Antibody variants against ribosomal protein uL23

A lysine on a helix near the C terminus marked this site on large ribosomal subunit protein uL23 of Methanothermobacter thermautotrophicus, and both chains of an antibody Fv reached it. All structures and outcomes here were computed predictions, untested by experiment.

Target sequence: MDPYAVIMKPHVTEKSMNLIDQNNELAFVVMRKSTKKDVRRAFEELFAVKVERVNTQVTPRGQKIAYIKLAKEHSAEDIAVKLGVF

Starting design: VH: EVQLVQSGAEVKKPGASVKVSCKASGYTFRSYFLHWVRQAPGQGLEWIGGIFPGFDITKYRQKFQGRVTMTADTSTSTVYMELSSLRSEDTAVYYCARETMGYSGGRLISWIDVWGQGTLVTVSS VL: DVQVTQSPSSLSASVGDRVTITCRSSQSLDDSNGNSDLSWYLHKPGKAPQLLIYEVSNLASGVPDRFSGSGSGTDFTLTISSLQPEDFATYYCMQSYGTKFTFGQGTKVEIK

Predicted complex (target, then binder):
Amino acid sequence: MDPYAVIMKPHVTEKSMNLIDQNNELAFVVMRKSTKKDVRRAFEELFAVKVERVNTQVTPRGQKIAYIKLAKEHSAEDIAVKLGVF
Amino acid sequence: EVQLVQSGAEVKKPGASVKVSCKASGYTFRSYFLHWVRQAPGQGLEWIGGIFPGFDITKYRQKFQGRVTMTADTSTSTVYMELSSLRSEDTAVYYCARETMGYSGGRLISWIDVWGQGTLVTVSS
Amino acid sequence: DVQVTQSPSSLSASVGDRVTITCRSSQSLDDSNGNSDLSWYLHKPGKAPQLLIYEVSNLASGVPDRFSGSGSGTDFTLTISSLQPEDFATYYCMQSYGTKFTFGQGTKVEIK
Repeated sequence: MDPYAVIMKPHVTEKSMNLIDQNNELAFVVMRKSTKKDVRRAFEELFAVKVERVNTQVTPRGQKIAYIKLAKEHSAEDIAVKLGVF
Repeated sequence: EVQLVQSGAEVKKPGASVKVSCKASGYTFRSYFLHWVRQAPGQGLEWIGGIFPGFDITKYRQKFQGRVTMTADTSTSTVYMELSSLRSEDTAVYYCARETMGYSGGRLISWIDVWGQGTLVTVSS
Repeated sequence: DVQVTQSPSSLSASVGDRVTITCRSSQSLDDSNGNSDLSWYLHKPGKAPQLLIYEVSNLASGVPDRFSGSGSGTDFTLTISSLQPEDFATYYCMQSYGTKFTFGQGTKVEIK
């Protein structure tokens, strides 16, 4: 499984930026047909972290957005800072 | 074995552009930032910017903003740095360098672990 | 932007000497756990730079144990306990805290 086929790009909005600080959570555009389990596995492989939970929604334009909360021992802010786009 | 192999030396006139390539091998290209660092004669190392091919994220030092463009070709595992409006002060050896990240005590840290061999760019009339 | 300044700019030493190079940042490089994103590199003319130490004190693979690093906050030190002929080079610290990198100006180590 190619994690970049599942995890496609950061999803940057005012909401997603607030979730980083407020809920240890990152938002990414993900493959439309991916499951929450696919997203968890891909994200954990990509960043070597534990994921606490994944929520997904499909936008009116057909994009699937994953909201990925990290386990307490990992920092969403650290990932956001290294990527530099949040 | 991780390797970064750069394109050959270039001689350019002031006002021209140069495009230096860096071909990566031995690792998952899309999963690491590649950076460009230069050293002008008699000067120290100077960070120019970096690109993360997996998400096509670029970061540039403010000094170079507007003159530098970094791109990645995932099909050839190659990063390009193009520097425009060249001046004599841009004469330098240009290095590509891989940033690696690791966890230490539950925190994400990073450093440069592999460097390319360098590309001399000379800007002279 | 975070600035880092090395001291001294150059030094002369003999084989066997203990050499100390310092790096000072304009702001703390510590995270909440006391870990700092500071690394050290060696650069010889005509060669690519080479990683010596990452995260303040961790030796890179293949680096001799005569090299050590220490420090926290804004003040960091590279020590060579017993200088060898192959250690004549320019040494750089680099901060990678946040999204951008900054190198110190370099410390040239020369043989007496």

Binder residues carry HC (heavy chain) or LC (light chain), and unprefixed residues belong to the target. Numbering is sequential along each chain, not by an antibody scheme.

The first mutant of the starting design combined HC Phe55Val, HC Leu108Arg, HC Ser110Trp and LC Thr99Val. HC Phe55 had covered a largely hydrophobic patch including Tyr4, Pro10, Phe28 and Leu83. HC Leu108 had lain against Asp78, Ile79 and Lys82, HC Ser110 had hydrogen-bonded to Lys82, and LC Thr99 had touched Val81 and Gly84. Predicted affinity decreased. The pose shifted, the valine covered less of the patch, and the arginine bonded to the backbone of Phe47 and Ala48. Lost hydrophobic packing was a plausible cause, though no edit was isolated.

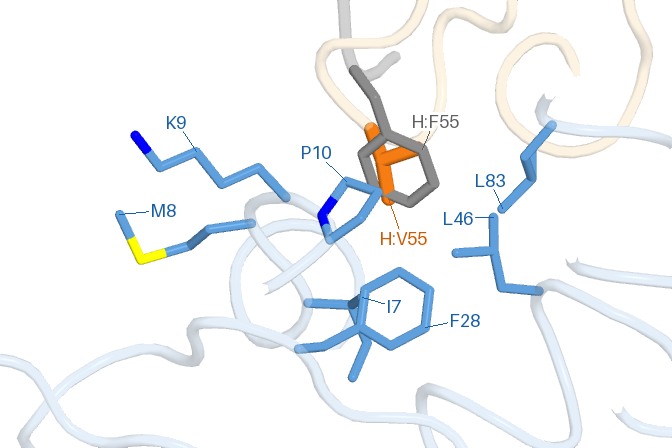
HC Phe55Val near Ile7, Met8, Pro10 and Phe28, with the old side chain gray, the new one orange and target residues blue. Here and below, any dashes link polar atoms that lie close in one sampled model; only those that persist from model to model count as bonds in the text.

The next mutant carried HC Ser31Arg, HC Trp111Arg, LC Asp37Asn and LC Phe101Ile. HC Ser31 had touched Tyr4 and LC Asp37 had formed a salt bridge with Lys82, while the other two had no stable target contact. The modelled interface deteriorated. HC Arg31 reached the Glu45 backbone, but the Lys82 bridge disappeared, as did one between HC Arg107 and Asp78. These losses, or the removal of two aromatics that may have supported the loops, could have been responsible.

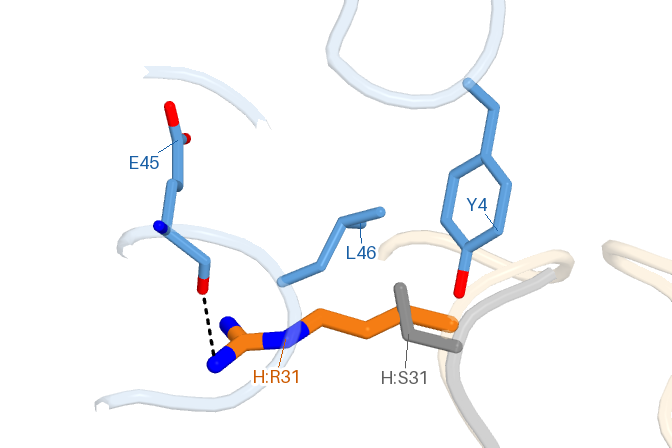
HC Ser31Arg beside Tyr4, Glu45 and Leu46.

LC Leu29Ile changed a residue with no lasting hold on the target. Predicted affinity stayed about level, and the starting design remained the best so far. The similar isoleucine also stayed off the target, and contact changes elsewhere apparently balanced.

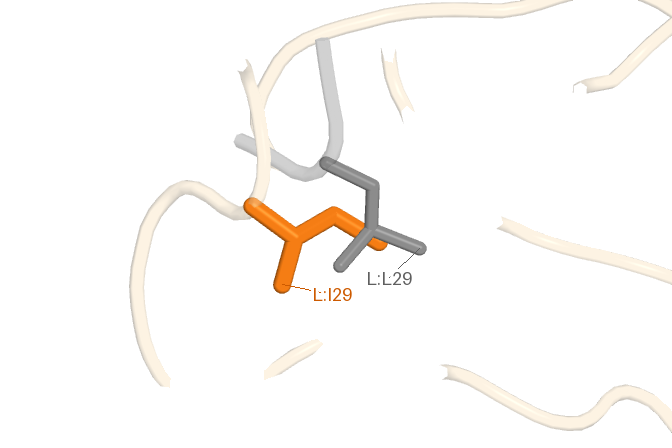
LC Leu29Ile, with no target residue near enough to draw.

LC Leu29Ile was then combined with HC Ser31Asp, HC Gly106Ser and LC Thr99Ser. HC Ser31 had rested on Tyr4, HC Gly106 had grazed Glu73 and His74, and LC Thr99 had met Val81 and Gly84. Superior by the score, this mutant became the best design so far. HC Asp31 hydrogen-bonded to Tyr4, HC Ser106 touched Glu73, and Lys82 gained a hydrogen bond from LC Ser99 and a salt bridge from HC Glu99. The added polar pairing probably helped, but no single edit could be credited.

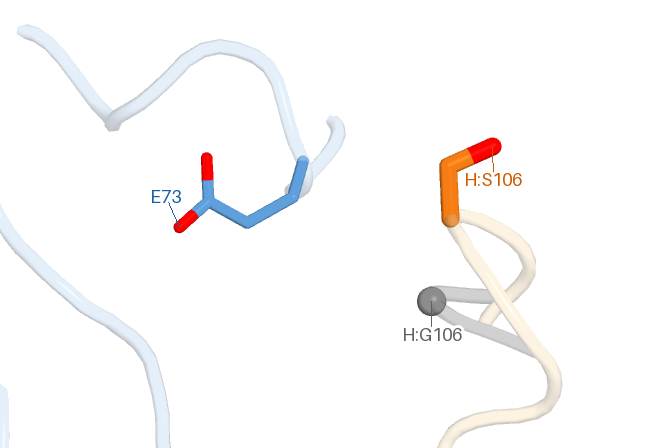
HC Gly106Ser beside Glu73.

HC Arg30Asn replaced an arginine that formed a salt bridge with Asp2, lay against Tyr4 and bonded to that tyrosine through its own backbone. Predicted affinity decreased. Asparagine kept the Tyr4 contacts but lost Asp2, suggesting that the charge pair mattered.

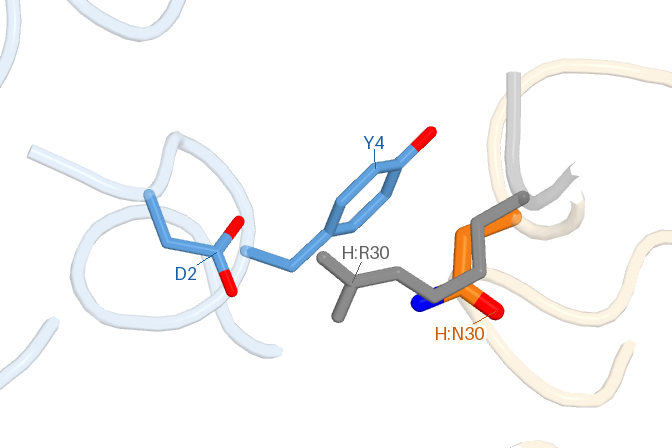
HC Arg30Asn with Asp2 and Tyr4.

In HC Tyr103Met, the original tyrosine had hydrogen-bonded to the Phe47 backbone and leaned on Ala48 and Val49. The modelled interface deteriorated sharply. Methionine only brushed Phe47, Ala48 and His74, presumably because it offered neither a broad ring nor a hydroxyl.

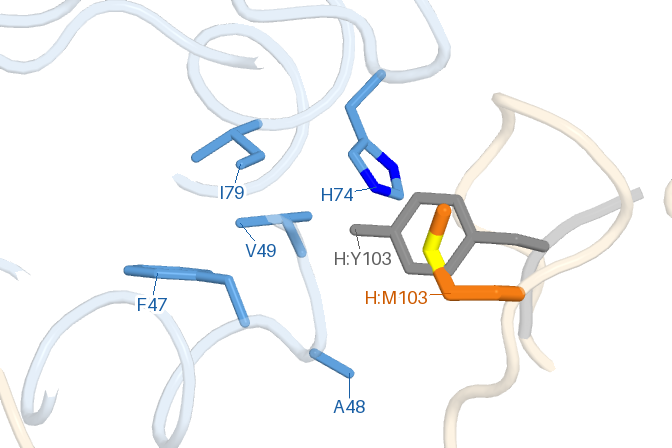
HC Tyr103Met among Phe47, Ala48, Val49 and His74.

HC Glu99Asp shortened the acidic side chain paired with Lys82. The mutant was inferior by the score. Aspartate kept the charge but made no stable target contact, so reach seemed to matter too.

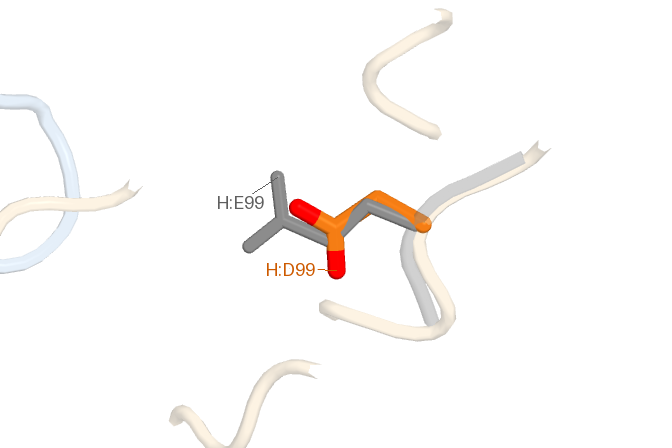
HC Glu99Asp, with the old binder laid onto the new pose and no target residue close enough to draw.

LC Asn33Lys put a positive charge where asparagine had made no regular contact. Predicted affinity increased, and the edit was carried forward. The lysine only skimmed Glu77, Asp78 and Val81, while LC Asn35 gained contact with Val81. Attraction to the acidic pair was possible, but such faint contacts did not settle the cause.

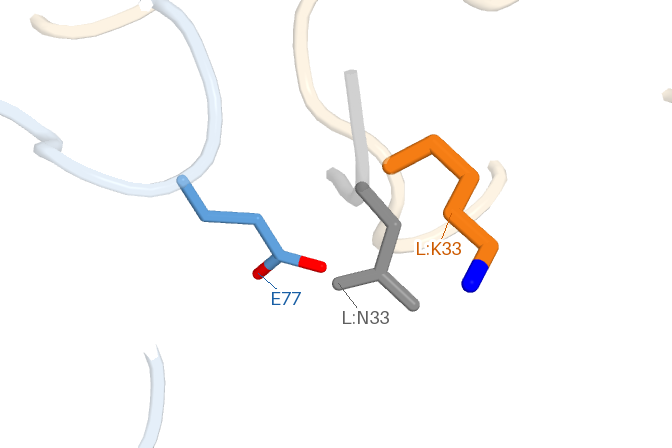
LC Asn33Lys near Glu77.

Another mutant combined HC Arg30Asn, HC Gly105Ser, LC Asn35Leu and LC Ser99Thr. HC Arg30 had held Asp2 and Tyr4, and HC Gly105 had no steady partner. LC Asn35 had pressed against Val81 and Lys82, which LC Ser99 only grazed. The mutant was comparable by the score and was not kept. The Asp2 bridge was lost again, LC Leu35 touched Lys82, and LC Thr99 met Gly84. New packing by HC Phe52, HC Phe55 and HC Ile57 may have offset the lost bridge.

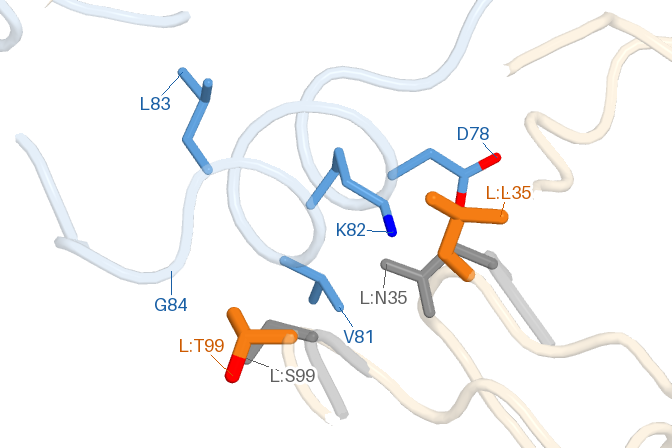
LC Asn35Leu and LC Ser99Thr near Asp78, Val81, Lys82 and Gly84.

HC Arg30Thr placed a short, branched residue where arginine had engaged Asp2 and Tyr4. Predicted affinity decreased greatly. Like asparagine, threonine retained Tyr4 and lost Asp2, and this time the bond from HC Asp31 to Tyr4 also went. The missing charge probably contributed, though it alone did not explain the larger drop.

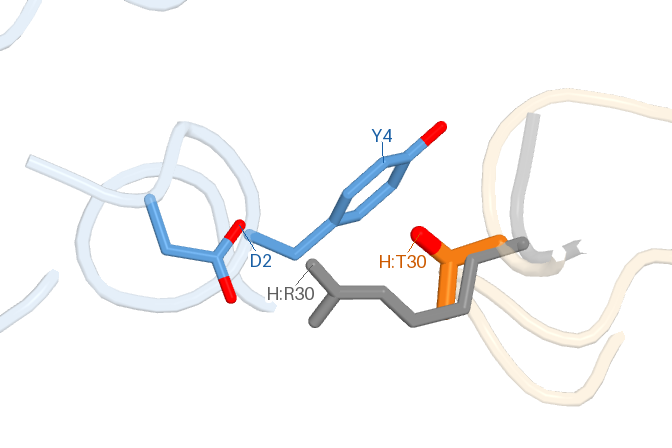
HC Arg30Thr with Asp2 and Tyr4.

HC Ile109Leu altered a residue of the third heavy-chain loop that had no persistent target contact. The modelled interface improved, making this the best design so far. The backbones of HC Leu109 and HC Thr100 now hydrogen-bonded to Lys82, and HC Tyr103 paired backbone to backbone with Phe47. The different branching perhaps let the loop settle more favorably around the lysine.

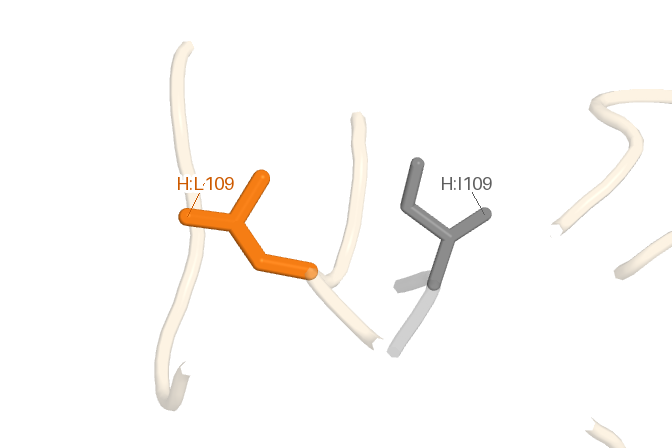
HC Ile109Leu, with no target residue within drawing range.

HC Ile57Leu made the same exchange at a residue resting on Leu83 and Val85. This mutant was far inferior by the score. Leucine kept only Leu83, and nearby HC Phe55 lost Lys9 and Pro10, suggesting that this spot depended on shape as well as hydrophobicity.

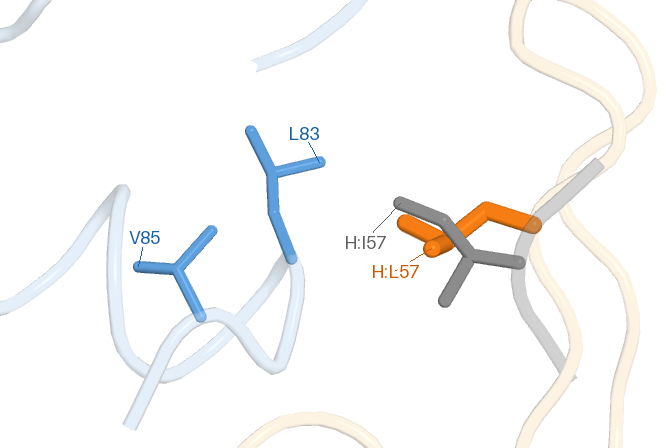
HC Ile57Leu beside Leu83 and Val85.

LC Tyr97Trp enlarged an aromatic residue lying against Val81. Predicted affinity was essentially unchanged, and tyrosine was retained. Tryptophan made the same contact, so its extra bulk apparently added nothing.

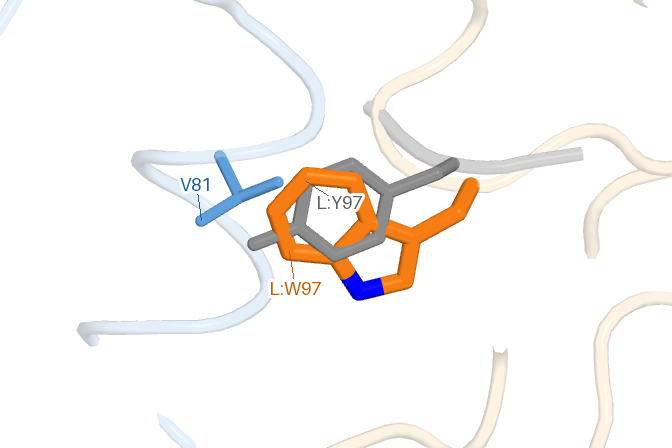
LC Tyr97Trp against Val81.

HC Arg30Lys, HC Asp31Thr, HC Phe33Trp and HC Ile57Met came together. HC Arg30 had engaged Asp2 and Tyr4, HC Asp31 had bonded to Tyr4, HC Phe33 had touched Lys82, and HC Ile57 had covered Leu83 and Val85. The modelled interface deteriorated. HC Lys30 preserved the Asp2 bridge, but the pose shifted, HC Met57 moved to Pro10, and HC Trp33 met Leu83 and the Lys82 backbone. Lys82 lost its bonds to HC Lys59, HC Glu99 and HC Thr100, a likely cost that could not be traced to one edit.

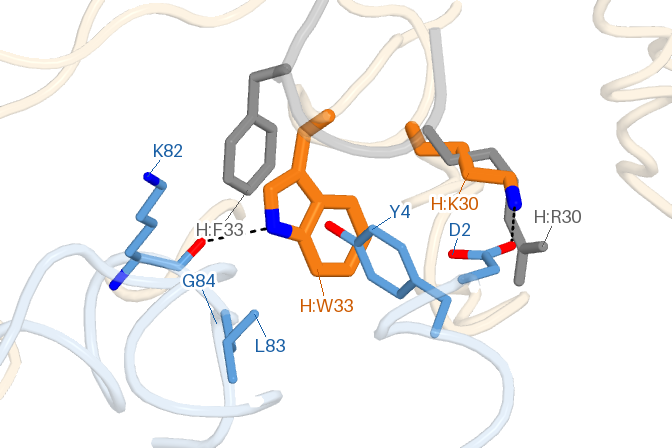
HC Arg30Lys and HC Phe33Trp with Asp2, Tyr4, Lys82 and Leu83.

HC Glu99Tyr exchanged the acid paired with Lys82 for a neutral aromatic residue. A large decrease in predicted affinity followed. Tyrosine hardly reached Lys82, and HC Phe33 lost contact with it too. As with aspartate, the missing salt bridge was a likely cause, perhaps compounded here by bulk.

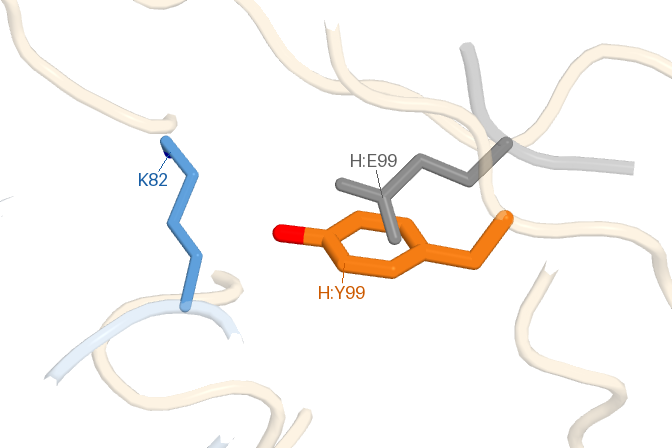
HC Glu99Tyr beside Lys82.

The best design overall was far superior to the start by the score, with a confidently predicted interface. It carried HC Ser31Asp, HC Gly106Ser, HC Ile109Leu, LC Leu29Ile, LC Asn33Lys and LC Thr99Ser.

Final design: VH: EVQLVQSGAEVKKPGASVKVSCKASGYTFRDYFLHWVRQAPGQGLEWIGGIFPGFDITKYRQKFQGRVTMTADTSTSTVYMELSSLRSEDTAVYYCARETMGYSGSRLLSWIDVWGQGTLVTVSS VL: DVQVTQSPSSLSASVGDRVTITCRSSQSIDDSKGNSDLSWYLHKPGKAPQLLIYEVSNLASGVPDRFSGSGSGTDFTLTISSLQPEDFATYYCMQSYGSKFTFGQGTKVEIK

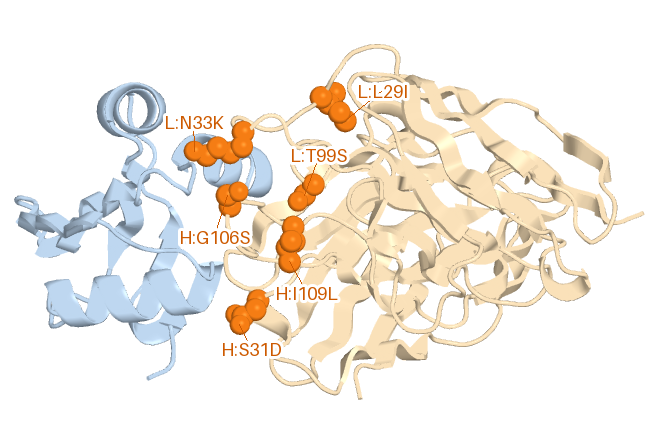
The whole final complex, with the target pale blue, the binder pale orange and side chains that differ from the start as orange spheres.

Against this target, the predictions favored surrounding Lys82 with polar partners: the full-length acid of HC Glu99, the backbones of HC Thr100 and HC Leu109, and the hydroxyl of LC Ser99. HC Phe33 and HC Leu108 supplied packing beside them. The hydrophobic surface suited the branched HC Ile57 on Leu83 and Val85, and apparently the large ring of HC Phe55 near Pro10 and Phe28, though that ring was never changed alone. The predictions also favored the ring and hydroxyl of HC Tyr103 near Phe47 and Val49, the long positive HC Arg30 opposite Asp2, and LC Lys33, which in the final model bonded to the Lys72 backbone.

Either aromatic tried was tolerated against Val81 at LC position 97. The predictions argued against shortening or neutralizing HC Glu99, removing the charge of HC Arg30 or the ring of HC Tyr103, and reshaping HC Ile57, even to leucine.